User: The target is a very-short-patch-repair endonuclease from Eubacteriales, or possibly one domain of it. The site is a helix and its neighbouring strands, where an 87-residue minibinder sits.

Target sequence: MNENYNPNLKKNSQKLRRSMTKEEKRLWYDCLKVLPLTVKRQQIIGNYIVDFYCAQKKIVIELDGSQHYEEEGHIKDIKRDTFLNENGIRVLRYSNFDVNKNFIAVCDDIRKNLGLIND

Starting binder: PPLTEAEHREVSRRLGAIAELIEQGRDEEAFERAAALIPQAPGFNRVELRSARVLFEILGHRTKDDPELAARVRASAERFAAIERRQ

Folding the sequences together gives this model.
Amino acid sequence: MNENYNPNLKKNSQKLRRSMTKEEKRLWYDCLKVLPLTVKRQQIIGNYIVDFYCAQKKIVIELDGSQHYEEEGHIKDIKRDTFLNENGIRVLRYSNFDVNKNFIAVCDDIRKNLGLIND
Amino acid sequence: PPLTEAEHREVSRRLGAIAELIEQGRDEEAFERAAALIPQAPGFNRVELRSARVLFEILGHRTKDDPELAARVRASAERFAAIERRQ
């Protein structure tokens, strides 16, 4: 499907790349950007825009905000995760609290799941 | 024991089906399927554990006005919480 067929998805992806949260910036610049694997920001997969994606390992990395969603938001997250998993894509999910308080542990967990260090 | 990749995909599919039933207002059916997942919960990854916990929380809220169903939901949620705590 070319860009001209669905321009709204491309525009939304570009806008999301420009509006990273403080926690997303920390995770990107201090962890993901320097990995020996390519990680893409704000990748489009199906009808979803994911925070970070490593195509080599088929792993999505998502950051949740500090506020919990209403019921509808939780249901959407579960359906999104189901779609990704049905397409062979694993989801790693971390809270902003974990990034802020346990950053080294988050990065180590990501590296373990990407096969870069041993358990 | 760890779940295989195929088993993780099946767990994920079942979680998605429960979410769909909730969207349709079919709360008792959603609960029955959520409870049926509990025996596999020791093998769930972090995302699966979170999704299941959230689904039990949603069902607990939605079933408040049906005392018999609410009691079953609470009992299953406690069984799941005990497994989650041992992870």
């Amino acid at each position: 499907m070319n860009e001209n067929y669905n321009p709204n998805l491309k525009k939304n992806s570009q806008k999301l790349r420009r509006s990273m949260t403080k926690e997303e910036k920390r995770l990107w610049y201090d962890c993901l950007k320097v990995l020996p694997l390519t990680v893409k920001r704000q990748q489009i997969i199906g009808n979803y825009i994911v925070d970070f994606y490593c195509a080599q390992k088929k792993i999505v990395i998502e950051l949740d905000g500090s506020q919990h969603y209403e019921e509808e938001g939780h249901i959407k997250d579960i359906k999104r995760d189901t779609f990704l998993n049905e397409n062979g894509i694993r989801v790693l999910r971390y809270s902003n609290f974990d990034v802020n308080k346990n950053f080294i542990a988050v990065c180590d967990d990501i590296r373990k799941n990407l096969g870069l260090i041993n358990d | 024991p760890p779940l295989t990749e195929a088993e993780h995909r099946e767990v994920s599919r079942r979680l998605g089906a429960i979410a769909e039933l909730i969207e349709q207002g079919r709360d008792e059916e959603a609960f029955e399927r959520a409870a049926a997942l509990i025996p596999q919960a020791p093998g769930f990854n972090r995302v699966e554990l979170r999704s299941a916990r959230v689904l039990f929380e949603i069902l607990g809220h939605r079933t408040k006005d049906d005392p018999e169903l609410a009691a079953r939901v609470r009992a299953s949620a406690e069984r799941f919480a005990a497994i989650e705590r041992r992870q």

How do they meet?

Expert: The binder's first and third helices cover target I75 and I78, with polar contacts around them. All structures and binding changes here are computed, not measured.

User: The starting design is the current lead. Binder A19, in the first helix, rests against target I75 and I78. Rate A19E: helps, hurts, or neutral?

Expert: It hurts badly in the prediction, and the variant has no reliable placement on the target. Glutamate probably brings too much bulk and charge to this hydrophobic patch.

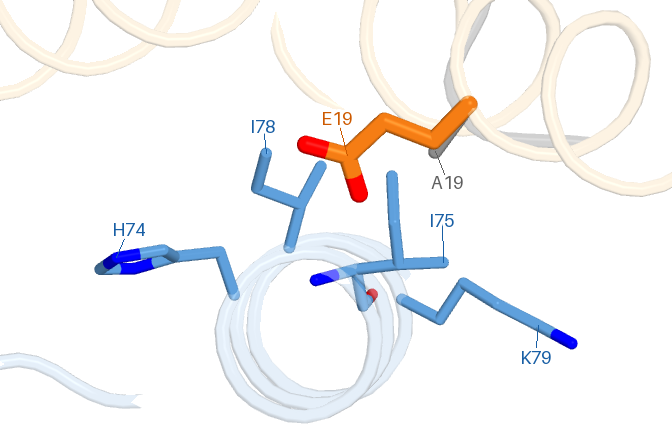
A19E overlaid on the earlier design's pose, with the old side chain gray, the new one orange, and target H74, I75, I78 and K79 blue. Each close-up shows one of several predicted models, with close polar atoms joined by dashes; the description keeps to bonds found in a majority of the models.

User: Binder I58, in the third helix, touches target E71 and I75. If we make I58V, do we lose affinity?

Expert: Yes, predicted affinity falls. Valine reaches the same residues but, being a carbon smaller, likely fills the space less well.

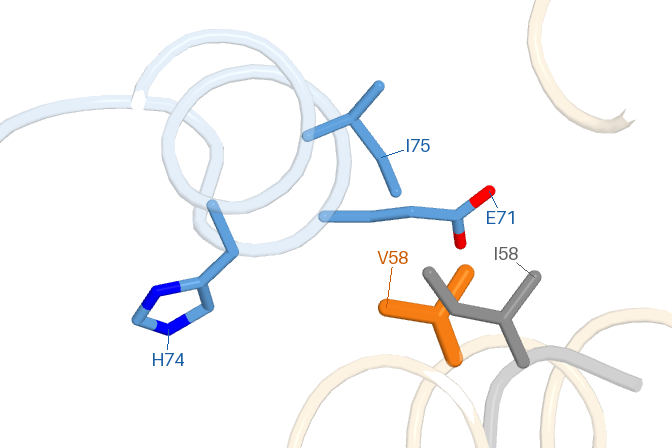
I58V beside target E71, H74 and I75.

User: Binder R46, in the third helix, hydrogen-bonds to the backbone of target R93, touches Y94 and forms a salt bridge with D109. True or false: R46G strengthens binding.

Expert: False; predicted binding is essentially unchanged, so the current lead stays. Glycine makes no lasting contact, while binder R9 and S12 settle against target E86. The arginine seems dispensable, or those shifts compensate.

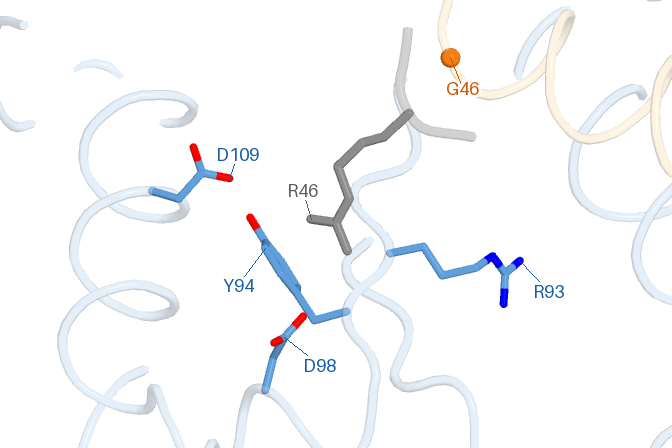
R46G with target R93, Y94, D98 and D109.

User: Binder S51, also in the third helix, lies against target I78. What is the expected affinity change for S51K?

Expert: None to speak of, and it is not kept. Lysine retains I78 and forms a salt bridge with target D81, but binder R50 loses target D64 and its packing against R93. Gain and loss may cancel.

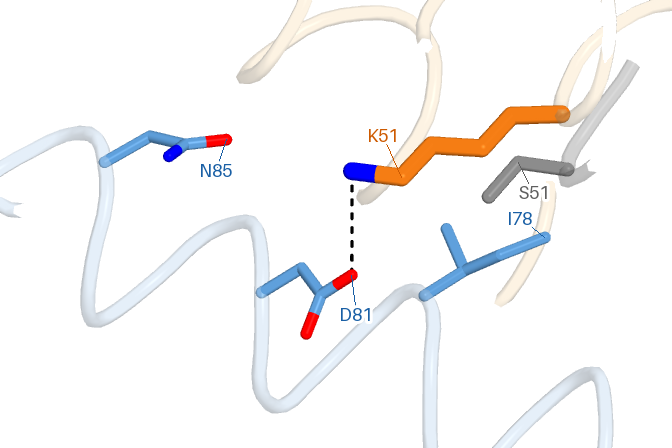
S51K near target I78, D81 and N85.

User: This step pairs R13N with R46W. Binder R13, in the first helix, grazes target T82 and E86; binder R46 reaches target R93, Y94 and D109. Is that a gain or a loss, in your view?

Expert: Seemingly a loss, as modelled. The N13 backbone hydrogen-bonds to target E86, and W46 trades the arginine's partners for target V91. Binder A19 also leaves target I78, suggesting a disturbed fit, though neither substitution can be blamed alone.

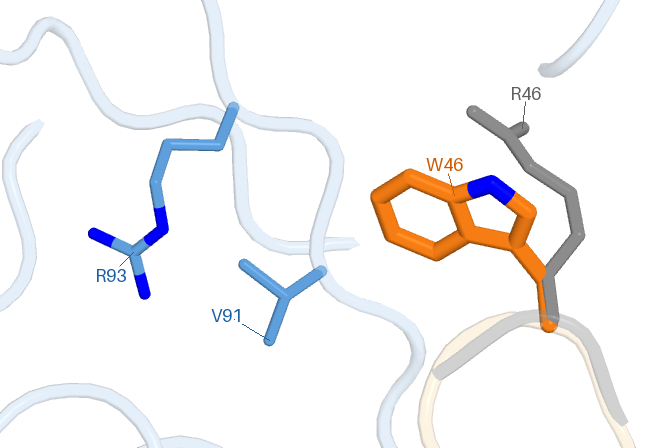
R46W near target V91 and R93, with the old binder overlaid on the new pose.

User: Binder S51 touches target I78, while H61, further along the binder's third helix, has no stable partner. Rate S51N with H61R: helps, hurts, or neutral?

Expert: The pair helps predicted binding, and both enter the current lead. N51 stays against I78 and adds a hydrogen bond to target D81, without the loss of binder R50's contacts seen with lysine. R61 finds no steady partner. The new bond is a plausible cause, but this step does not separate the substitutions.

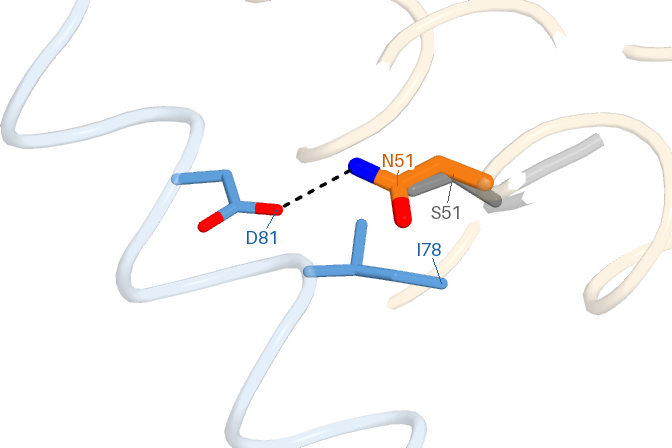
S51N beside target I78 and D81.

User: Binder Q40, in the second helix, makes no sustained contact with the target. If we make Q40S, do we lose affinity?

Expert: No, predicted affinity is kept. Serine is also out of contact, which likely explains it. The current lead retains Q40.

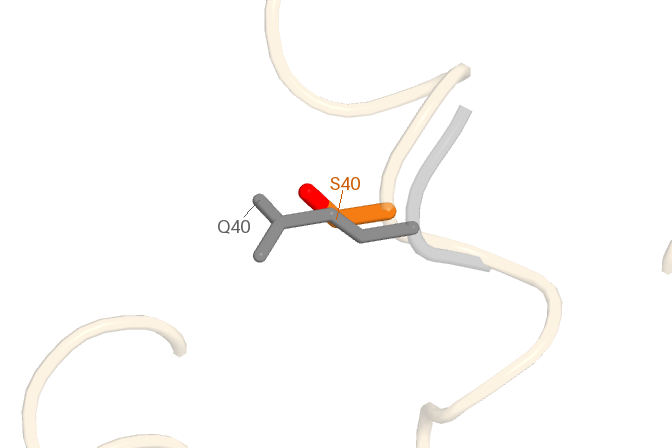
Q40S, with no target residue close enough to draw.

User: Binder F31, in the same helix, is also off the interface. True or false: F31H strengthens binding.

Expert: False; computed binding is about the same, and F31 stays. Histidine does not engage the target either. That says little about its effect on the binder's own stability.

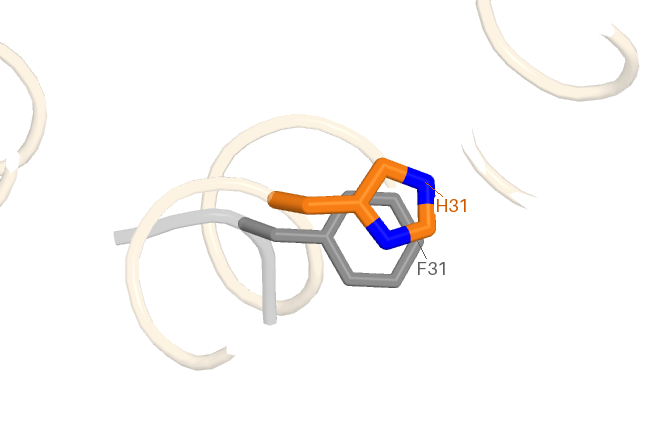
F31H, with no target residue near enough to show.

User: Binder E23, in the first helix, touches target I75 and pairs with K79. Binder R62, in the third, pairs with target E71. What is the expected affinity change for E23R with R62L?

Expert: A decrease. Both salt bridges disappear, and R23 sits near the similarly charged target K79. The new contacts involve the target's N-terminus: R23 meets N4, Y5 and N6, and L62 meets N8. These apparently cannot replace the matched charges.

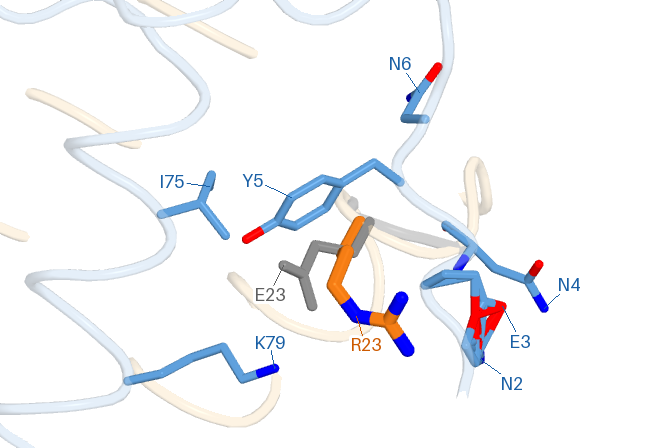
E23R with target N4, Y5, N6, I75 and K79, the old binder overlaid on the new pose.

User: Binder G16, in the first helix, hydrogen-bonds through its backbone to target T82. Is G16W a gain or a loss?

Expert: A predicted loss. Tryptophan lies against target K79 and T82, but binder A19 loses target I78 and binder I22 loses target I75. The large ring probably wedges the helices apart.

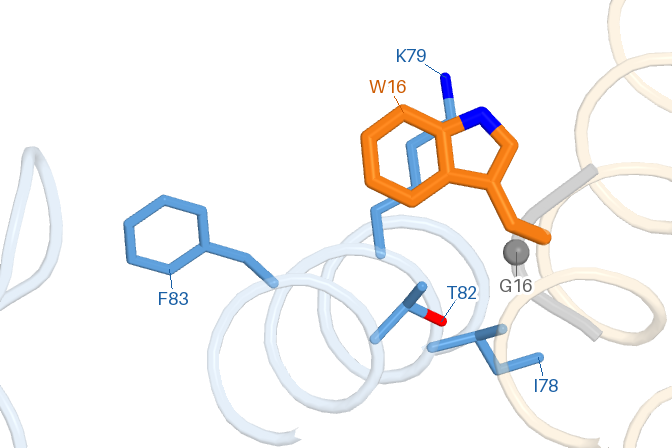
G16W among target I78, K79, T82 and F83.

User: Binder R9, early in the first helix, only brushes target N85. Rate R9L: helps, hurts, or neutral?

Expert: It helps, by the prediction, and joins the current lead. Leucine nestles against target N85 and E86, and binder R13 also gains packing with E86. A compact nonpolar side chain seems to cover this surface better than a long, flexible one.

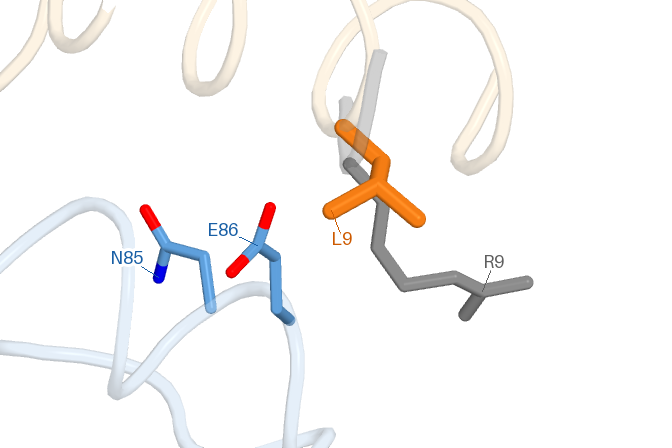
R9L beside target N85 and E86.

User: Binder L9 now covers target N85 and E86, and binder N51 meets target I78 and D81. If we make L9R and N51K, do we lose affinity?

Expert: Yes, predicted affinity falls sharply. R9 has no lasting contact, and binder R13 loses its salt bridge to target E86, although K51 forms one with target D81. Undoing the leucine likely explains part of the drop, and lysine at 51 has already shown no advantage over serine.

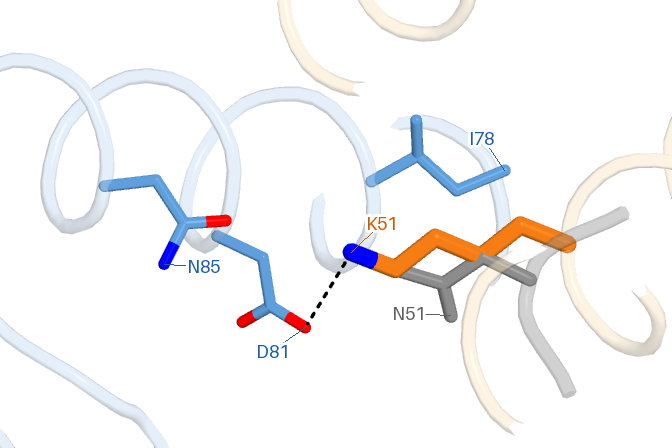
N51K near target I78, D81 and N85.

User: Binder V47, in the third helix, only skims target D81, V91 and R93 in the current lead. True or false: V47Q strengthens binding.

Expert: True, modelled binding improves, and Q47 is carried forward. Glutamine rests against target D81 and hydrogen-bonds to N85. Its longer reach and neutral amide appear to suit this polar patch.

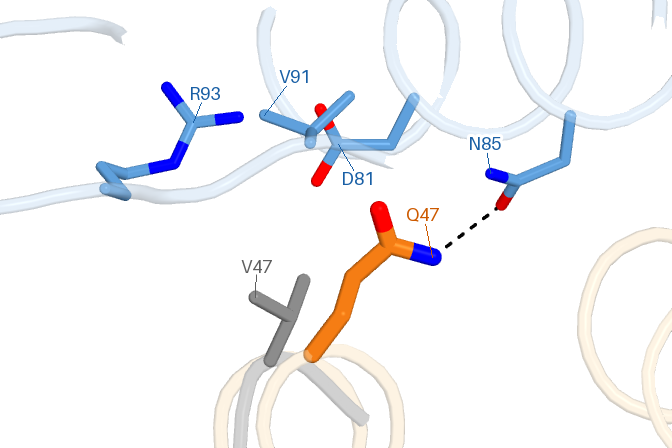
V47Q with target D81, N85, V91 and R93.

User: Binder L15, in the first helix, grazes target I78, and binder R62 lies along target E71 in a salt bridge. What is the expected affinity change for L15F with R62K?

Expert: A large decrease. F15 still only grazes I78, K62 hardly reaches E71, and binder Q47 and N51 lose their hold on target D81. Lysine may be too short, or phenylalanine may disturb how the binder's helices fit together; their shares are unresolved.

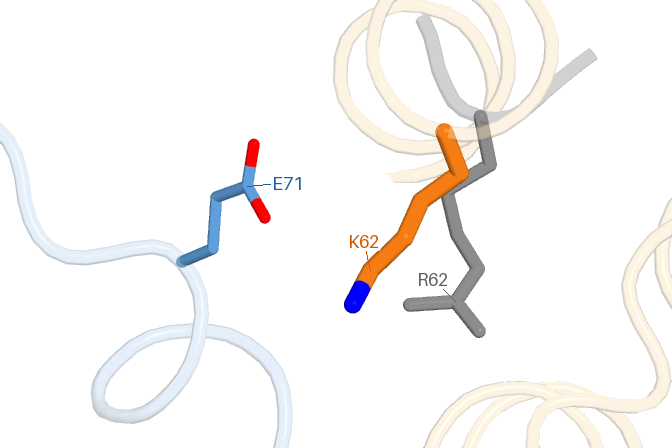
R62K beside target E71.

User: Binder Q47 meets target D81 and N85, and binder N51 meets target I78 and D81. Is reverting both, with Q47V and N51S, a gain or a loss?

Expert: Seemingly a loss in computed binding. Valine makes only glancing contacts and serine keeps just I78, so the hydrogen bonds to N85 and D81 vanish. This supports a role for the amides without isolating that of N51.

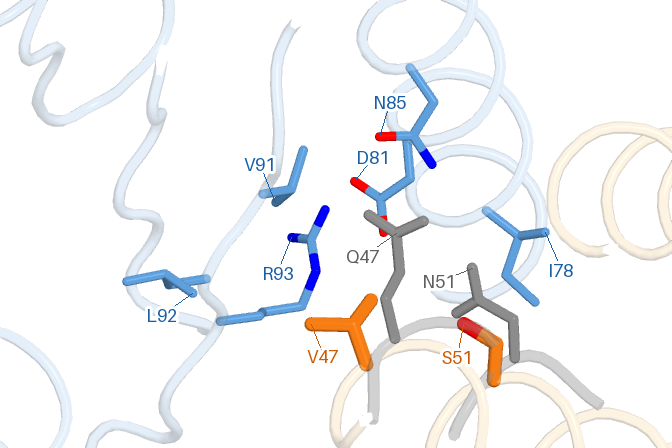
Q47V and N51S with target I78, D81, N85, V91, L92 and R93.

User: Binder S12, in the first helix, hydrogen-bonds to target N85 and, through its backbone, to T82. Binder R50, in the third, pairs with target D64 and lies against R93. Rate S12T with R50T: helps, hurts, or neutral?

Expert: The pair is predicted to hurt. T12 preserves serine's bonds and adds packing against T82, whereas T50 loses touch with the target. Losing the arginine's contacts is the likelier cause, even though a positive charge near R93 goes with them.

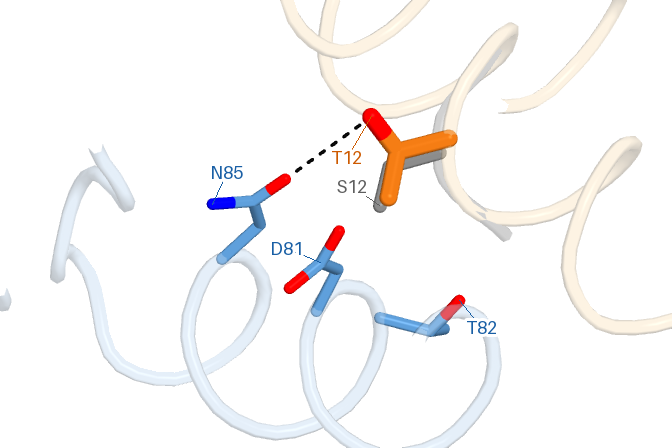
S12T near target D81, T82 and N85.

User: The current lead still has S12, bonded to target T82 and N85. If we make S12Y, do we lose affinity?

Expert: Yes, modelled affinity falls. Tyrosine keeps the backbone bond and leans on target D81 and N85, but the hydrogen bond to N85 is gone. Added bulk seems a poor trade for a well-placed small hydroxyl.

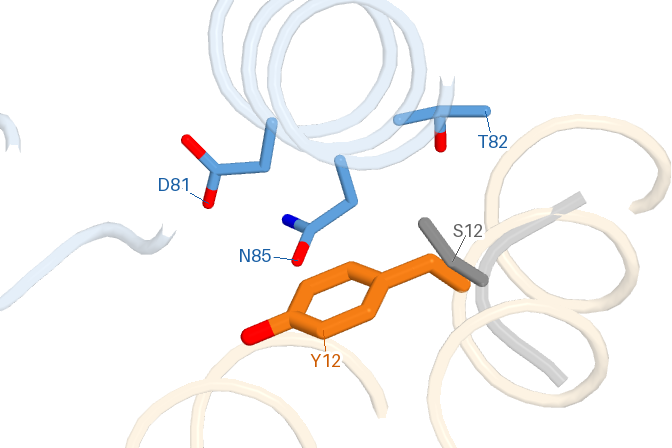
S12Y beside target D81, T82 and N85.

User: Take that same binder S12, along with L15, which skims target I78. True or false: S12E with L15F strengthens binding.

Expert: False; predicted binding gets much weaker. E12 keeps serine's contacts and F15 remains marginal, but binder L9 and R13 lose target E86. Glutamate may be unwelcome near the acidic target D81 and E86. L15F now features in two large losses, which makes it suspect, though neither isolates it.

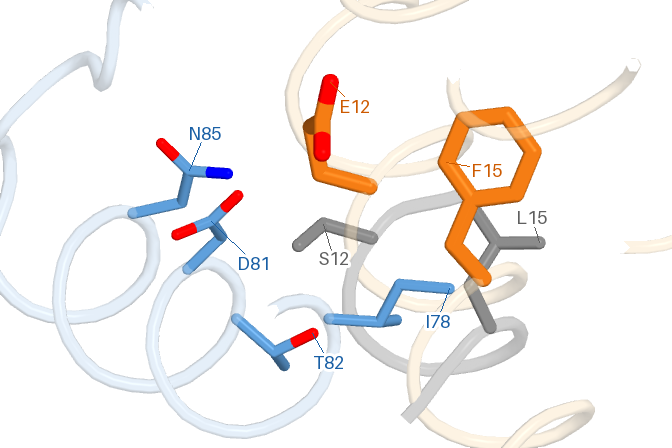
S12E and L15F with target I78, D81, T82 and N85.

User: Binder E20, in the first helix, forms a salt bridge with target K79. What is the expected affinity change for E20D?

Expert: None to speak of, so E20 stays. Aspartate keeps the bridge, suggesting that either length of acidic side chain serves here.

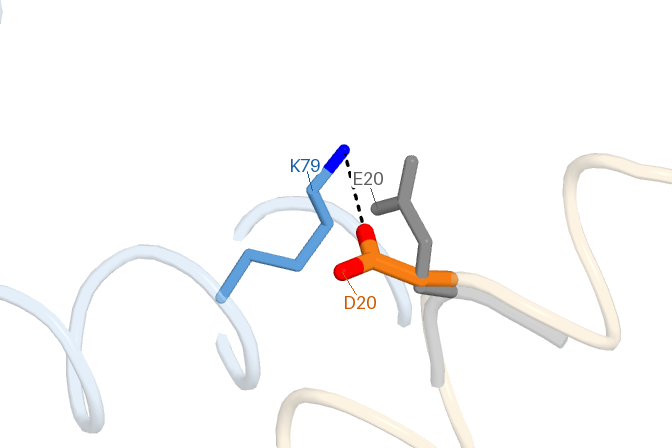
E20D beside target K79.

User: Which design comes out best, and what does this target want from a binder?

Expert: The best carries R9L, V47Q, S51N and H61R. It is predicted to bind far better than the start, with a confidently modelled interface.

Final binder: PPLTEAEHLEVSRRLGAIAELIEQGRDEEAFERAAALIPQAPGFNRQELRNARVLFEILGRRTKDDPELAARVRASAERFAAIERRQ

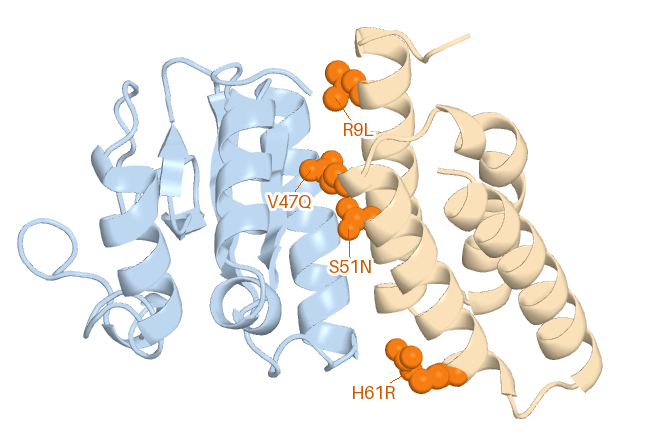
The whole final complex, with the target pale blue, the binder pale orange, and side chains that differ from the start as orange spheres.

The predictions favor a close-fitting hydrophobic centre, with binder A19, I22, V54, L55 and I58 over target H74, I75 and I78. Positions 16 and 19 do best kept small, and 58 prefers isoleucine to valine.

Beside that centre, they favor leucine at binder 9 against target N85 and E86, serine at 12, and neutral amides at 47 and 51 bonding to target N85 and D81. The evidence for L9 and Q47 comes from single substitutions, while N51 arrives together with R61. Around the rim, they favor keeping opposite charges paired: binder acids at 20 and 23 with target K79, binder R50 with target D64, and binder R62 with target E71. Binder positions 31 and 40 tolerate the substitutions tried, and 46 tolerates glycine.

They argue against charge at 19, large rings at 12 or 16 and, less certainly, phenylalanine at 15. A new contact tends to bring no predicted benefit when it displaces those already in place.